# Fitting an antibody to a DUF4625 protein

A tyrosine on a loop of this target, a DUF4625 domain-containing protein from Hymenobacter, meets both chains of our starting antibody Fv. The rest of the site spreads over nearby loops and strands. All the complexes here are models, and every binding outcome is a prediction drawn from them.

The target sequence, possibly a single domain: MKRRILLSMGLSGLLSVSCQKEEESKEVFLRVKNTSSYQFDSVYVATPGGTHHYGSLRAGQNSAYSAFTEAYSYAYVRVVVNGQRLVWQPIDYVDPTPLQSGNYTYEVNVTDLATSQLSISLAKP

The starting design: VH: EVQLLESGGGLVQPGGSLRLSCAASGFTFSSYAMSWVRQAPGKGLEWVSAINESGGRTYYADSVKGRFTISRDNSKNTLYLQMNSLRAEDTAVYYCAKLDYRNDYWGQGTLVTVSS VL: DIQMTQSPSSLSASVGDRVTITCRASQSIGFTLNWYQQKPGKAPKLLIYAADFLASGVPSRFSGSGSGTDFTLTISSLQPEDFATYYCQQLYLGYPITFGQGTKVEIK

Predicted complex (target, then binder):
Amino acid sequence: MKRRILLSMGLSGLLSVSCQKEEESKEVFLRVKNTSSYQFDSVYVATPGGTHHYGSLRAGQNSAYSAFTEAYSYAYVRVVVNGQRLVWQPIDYVDPTPLQSGNYTYEVNVTDLATSQLSISLAKP
Amino acid sequence: EVQLLESGGGLVQPGGSLRLSCAASGFTFSSYAMSWVRQAPGKGLEWVSAINESGGRTYYADSVKGRFTISRDNSKNTLYLQMNSLRAEDTAVYYCAKLDYRNDYWGQGTLVTVSS
Amino acid sequence: DIQMTQSPSSLSASVGDRVTITCRASQSIGFTLNWYQQKPGKAPKLLIYAADFLASGVPSRFSGSGSGTDFTLTISSLQPEDFATYYCQQLYLGYPITFGQGTKVEIK
């Protein structure tokens, strides 16, 4: 496990380490794959461990990876298609299992543009 | 069309037990998490319990832990809430809910009254 | 657990008024907030999801805004059918669902 350490320097000659002696870092690298036939003019992903704006994403393409400190097999996702906003909001009401450290791809599809419907799934390894 | 129909409410004495049922139709029941939400007379909404698609994971509000049990029978498209050791503060309308992030679906509710 | 505090607890307004209701979360929930309308003897009805998306069939006079900890429901021109109790609900991933205590909107 990796640790995240925040350093805070004091003028009194004491090194004031904002030492979040965090347990081992659990970095999760997330990217988005646009599995729809539409261009996403913007893509936004949020998890309890962070947020990222992936920008535009052509049909069929993968974004770059971004680091999150915590994520799940799905996330809050917003996209824009030709001026129309679409969202997938997580609805897991039970204690979900966080992803282990690693690289993951959310596959995001537009299941019905007329009704602003998205789907999200975690890519098979 | 999605329909949720609660049943099993009624008058019960403190310490008693009651089992609520929720019959679901109009959607693939086994594909969705389900929940119970209650509302005491003249009061706000309280999320009581939830169960995932398979029934393998459950959640309970602290106010009901150890007394209430949520379950589902996916072959019968039915959600259940077994309520034991009932207290006066459990008096409420109990709603069965399928929460879709774009549109949710609630039953009409069933009244549980806990009174000596 | 994440506590949701609504303000005000009740209000009176006239038809045509602009009405605002606020909801504050005890910690950041990003955009994962819904608004519900409930009329006496009825189940709640979803108005707004994901902070500012209008649910199907809901009139455009309803709108939501906010992110993080502070959220607002706005009714731009109150109609007679809008007097009801309104609830916010958070659905932050990994946390139990909680509701605000409600705001009763009464017509003067």

Numbering is sequential along each chain. Antibody residues are marked VH or VL, and unmarked ones, such as that tyrosine, Y93, belong to the target.

## Around Y93 and the strands

VL I97, in CDR-L3, packs against Y93. What does VL I97Y do to complex formation? It is predicted to be disfavoured. The new tyrosine contacts I91 and hydrogen-bonds to its backbone, while VH W47 and VH L99 lose touch with Y93. The ring may be too bulky where the chains meet.

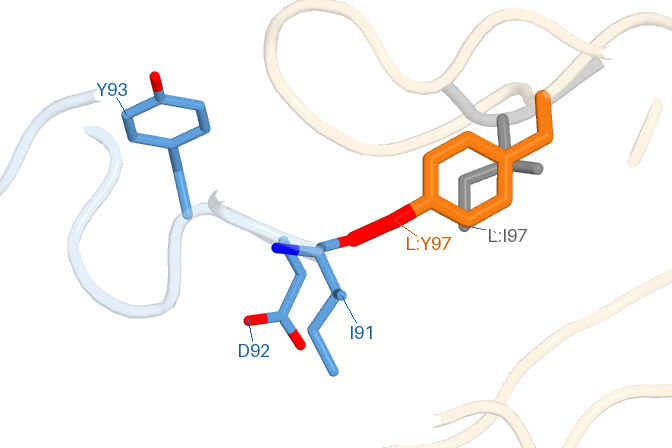
VL I97Y near I91, D92 and Y93, with the old side chain gray, the new one orange and target residues blue. Only one of the repeated predictions is pictured each time, with dashes for its possible hydrogen bonds; some don't hold up in repeat predictions, and the text doesn't count them.

VH R57 touches V94 and hydrogen-bonds to the D95 backbone, VL T32 touches Y76, and VL F53 lies across R78, R85, L86 and V87. Do VH R57A, VL T32N and VL F53R together hold the target more firmly? No, far less firmly in the prediction, with no reliable pose to inspect. An arginine facing R78 and R85 could be repelled, but no single replacement can be blamed.

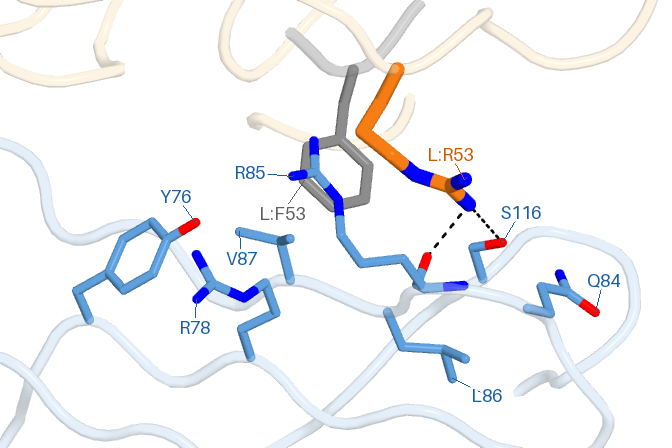
VL F53R with R78, R85, L86 and V87.

## CDR-L3 beside P48

VL Y92 rests on P48. Does VL Y92Q raise, lower or preserve binding? It raises predicted binding, and this variant becomes the running best. The glutamine makes no lasting target contact, and VL T32 leaves Y76, so the contacts don't explain the gain.

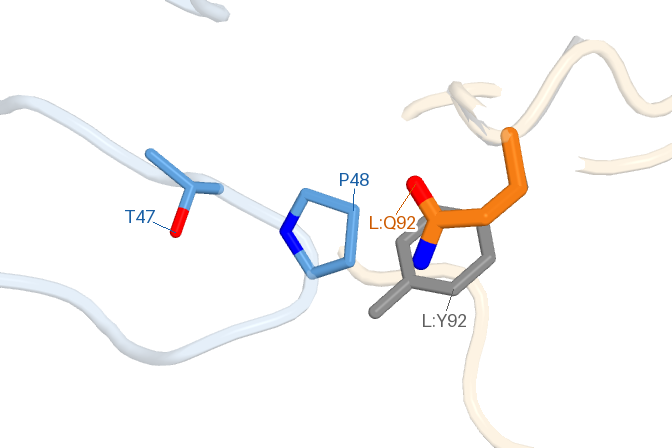
VL Y92Q beside T47 and P48.

Next door, VL L93 nestles among P48, Y72, Y74, P90 and P96. How does VL L93K affect complex formation? It is predicted to be strongly disfavoured. Lysine keeps only P48 from that set, and VH W47 and VH L99 slip off Y93. This cluster of rings probably suits a hydrophobic side chain much better than a charged one.

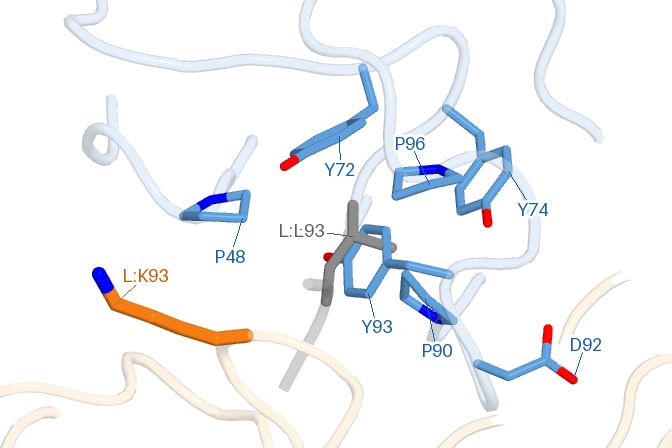
VL L93K among P48, Y72, Y74, P90 and P96.

## Around W88 and Q89

VH Y101, in CDR-H3, packs against W88 and Q89 and hydrogen-bonds to the L118 backbone. Does VH Y101S grip the target more firmly than the running best does? No, about as firmly in the model. Serine still touches W88 and bonds to the Q89 backbone instead, which may offset losing the ring.

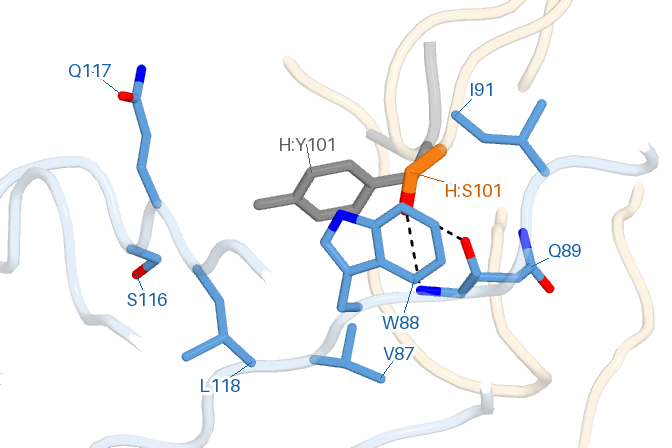
VH Y101S with W88, Q89 and L118.

Does VH Y101I, replacing that same tyrosine, raise, lower or preserve binding? It roughly preserves predicted binding. Isoleucine packs against W88 and I91 with no side-chain hydrogen bond. All three residues reach W88, so the position appears tolerant of size and polarity. The tyrosine stays.

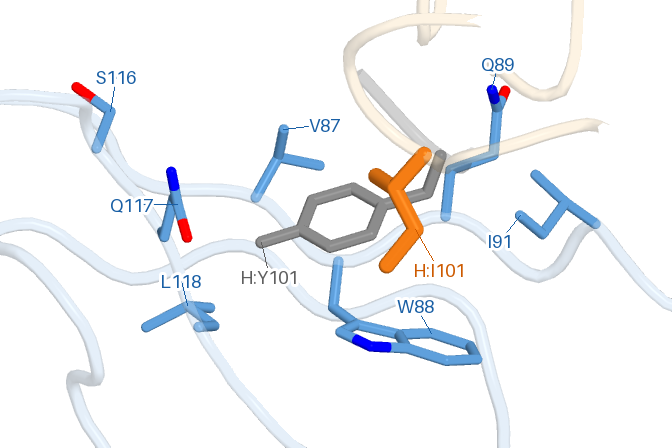
VH Y101I with W88, Q89 and I91.

VL L33, in CDR-L1, only grazes Q89. What does VL L33I mean for complex formation? It is predicted to be essentially unaffected, and the leucine stays. Isoleucine is just as peripheral, and a lost hydrogen bond between the VL A50 backbone and Q89 has no evident cost.

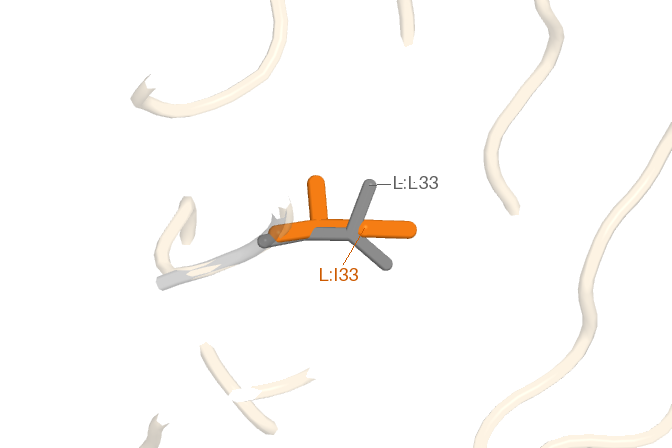
VL L33I, with no target residue close enough to be drawn.

## CDR-H2 near V94

VH I51 just brushes V94. Is the target held more firmly with VH I51Y? No, the predicted hold is much the same. The tyrosine finds no consistent partner on the target, though neighbouring VH N52 now touches V94.

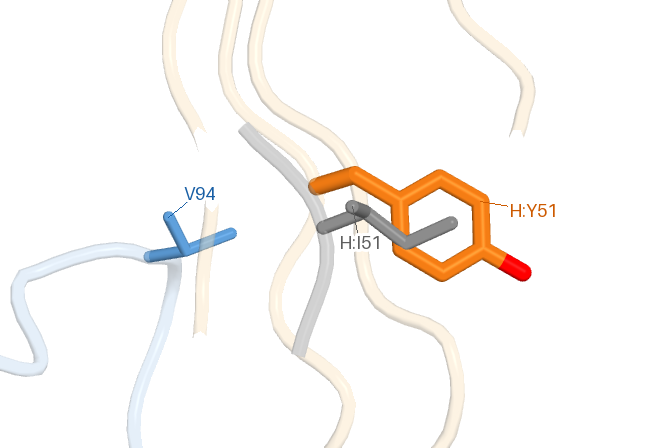
VH I51Y near V94.

Does putting a charge in place of that isoleucine, with VH I51R, move binding up or down? Predicted binding stays about level. Arginine also fails to engage the target, suggesting that this side chain lies outside the working interface. Neither replacement is kept.

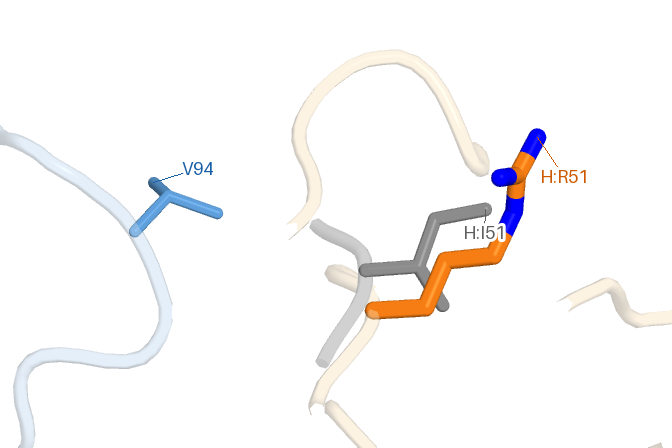
VH I51R near V94.

## The strand face around R78

VL F53, in CDR-L2, spans R78, R85, L86 and V87. How does complex formation respond to VL F53L alone? It is predicted to be disfavoured. Leucine reaches only V87, and VL Y49 loses its own contact there. A flat aromatic ring can lie against arginine side chains, which leucine probably cannot do as well.

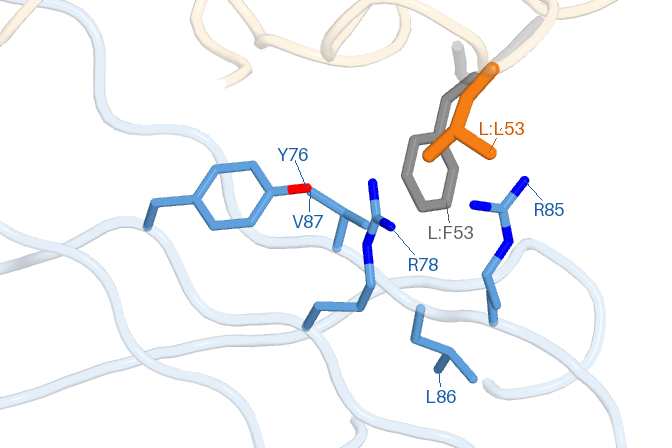
VL F53L facing R78, R85, L86 and V87.

VL F31, in CDR-L1, packs against Y44, Y76 and R78. Does VL F31I give a firmer hold than the running best? No, the modelled hold is weaker. Isoleucine retains just Y76. Again, the likely reason is that an aliphatic side chain covers less of this tyrosine- and arginine-lined surface than a ring does.

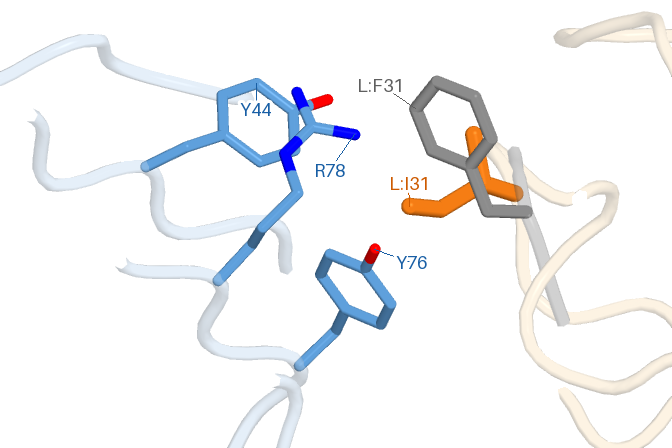
VL F31I facing Y44, Y76 and R78.

## CDR-L3 and the target's loops

VL I97 still sits against Y93. Does VL I97L raise, lower or preserve binding? It is expected to preserve it, so the isoleucine stays. Leucine makes the same contact. Set beside the tyrosine result, this suggests room for a medium-sized aliphatic residue.

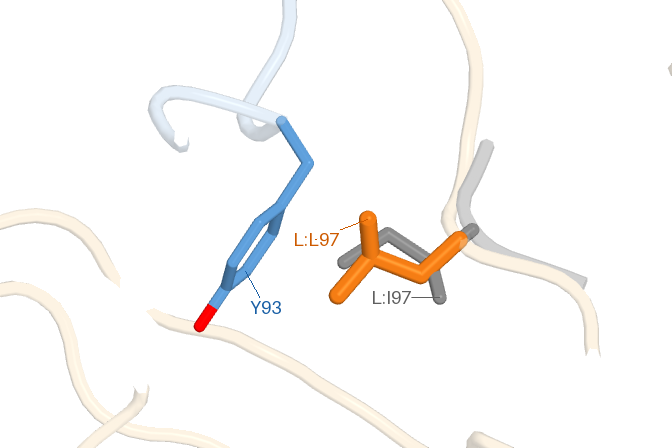
VL I97L against Y93.

VL L91 packs against Q89. What happens to complex formation with VL L91R? It is predicted to be favoured, giving a new running best. Arginine lies along P90 and I91 and hydrogen-bonds to the I91 backbone. VH Y59 gains contact with Y93 and P96, although VH R57 lets go of V94 and D95, and VH L99 of Y93. Arginine's long stem and polar tip plausibly suit a loop offering both nonpolar surface and exposed backbone.

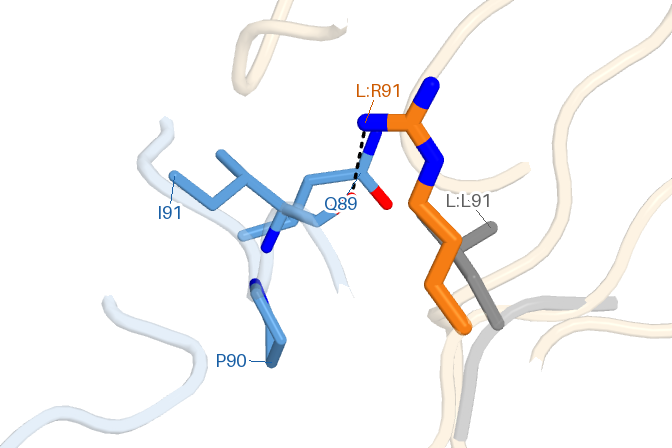
VL L91R with Q89, P90 and I91.

VL G30 has no regular target contact, VL L93 packs against P48, Y72, Y74 and P90, and VL G94 skims Y72 and Y93. Do VL G30N, VL L93I and VL G94N together secure the target more firmly? Yes, the prediction is firmer, and all three are kept. VL N30 touches A46, VL I93 keeps the leucine's partners, and VL N94 packs on Y72 while hydrogen-bonding to it and E70. Adding side chains where glycine had none may help, but their separate effects are unknown.

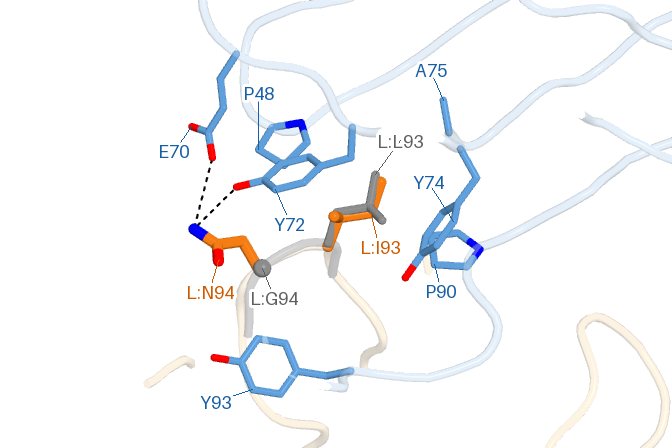
VL L93I and VL G94N with P48, E70, Y72, Y74 and P90.

## What this target wants

The best design overall carries VL G30N, VL L91R, VL Y92Q, VL L93I and VL G94N. It is predicted to bind far better than the start, with a confidently modelled interface.

Its sequence: VH: EVQLLESGGGLVQPGGSLRLSCAASGFTFSSYAMSWVRQAPGKGLEWVSAINESGGRTYYADSVKGRFTISRDNSKNTLYLQMNSLRAEDTAVYYCAKLDYRNDYWGQGTLVTVSS VL: DIQMTQSPSSLSASVGDRVTITCRASQSINFTLNWYQQKPGKAPKLLIYAADFLASGVPSRFSGSGSGTDFTLTISSLQPEDFATYYCQQRQINYPITFGQGTKVEIK

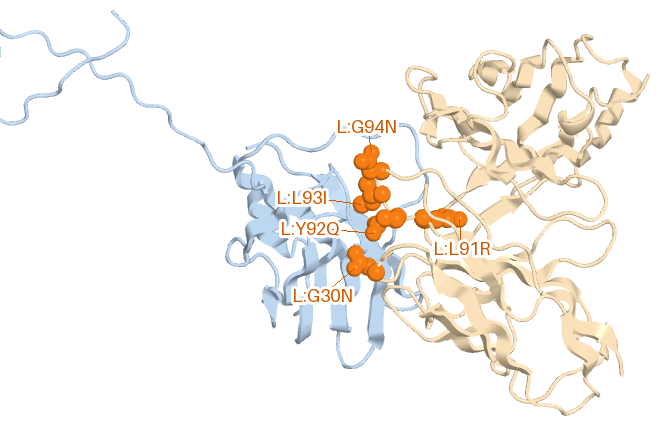
The final complex, with the target pale blue, the binder pale orange and side chains that differ from the start as orange spheres.

On the strand face, the predictions favour aromatic rings at VL 31 and VL 53, against Y44, Y76, R78, R85 and V87. Alongside them, the untested VL D52 forms a salt bridge with R85.

In CDR-L3, they favour arginine at VL 91 to reach the I91 backbone, glutamine over tyrosine at VL 92, and a branched hydrophobic residue at VL 93 among P48, Y72, Y74 and P90. Asparagines at VL 30 and VL 94 have support only as part of a group. VL 97 accepts isoleucine or leucine, and Y93 ends up held by VH W47, VH Y59 and VL P96.

VH 51, VH 101 and VL 33 tolerate the replacements tried. The models argue against lysine at VL 93, tyrosine at VL 97, and trading either light-chain phenylalanine on the strand face for a smaller aliphatic side chain.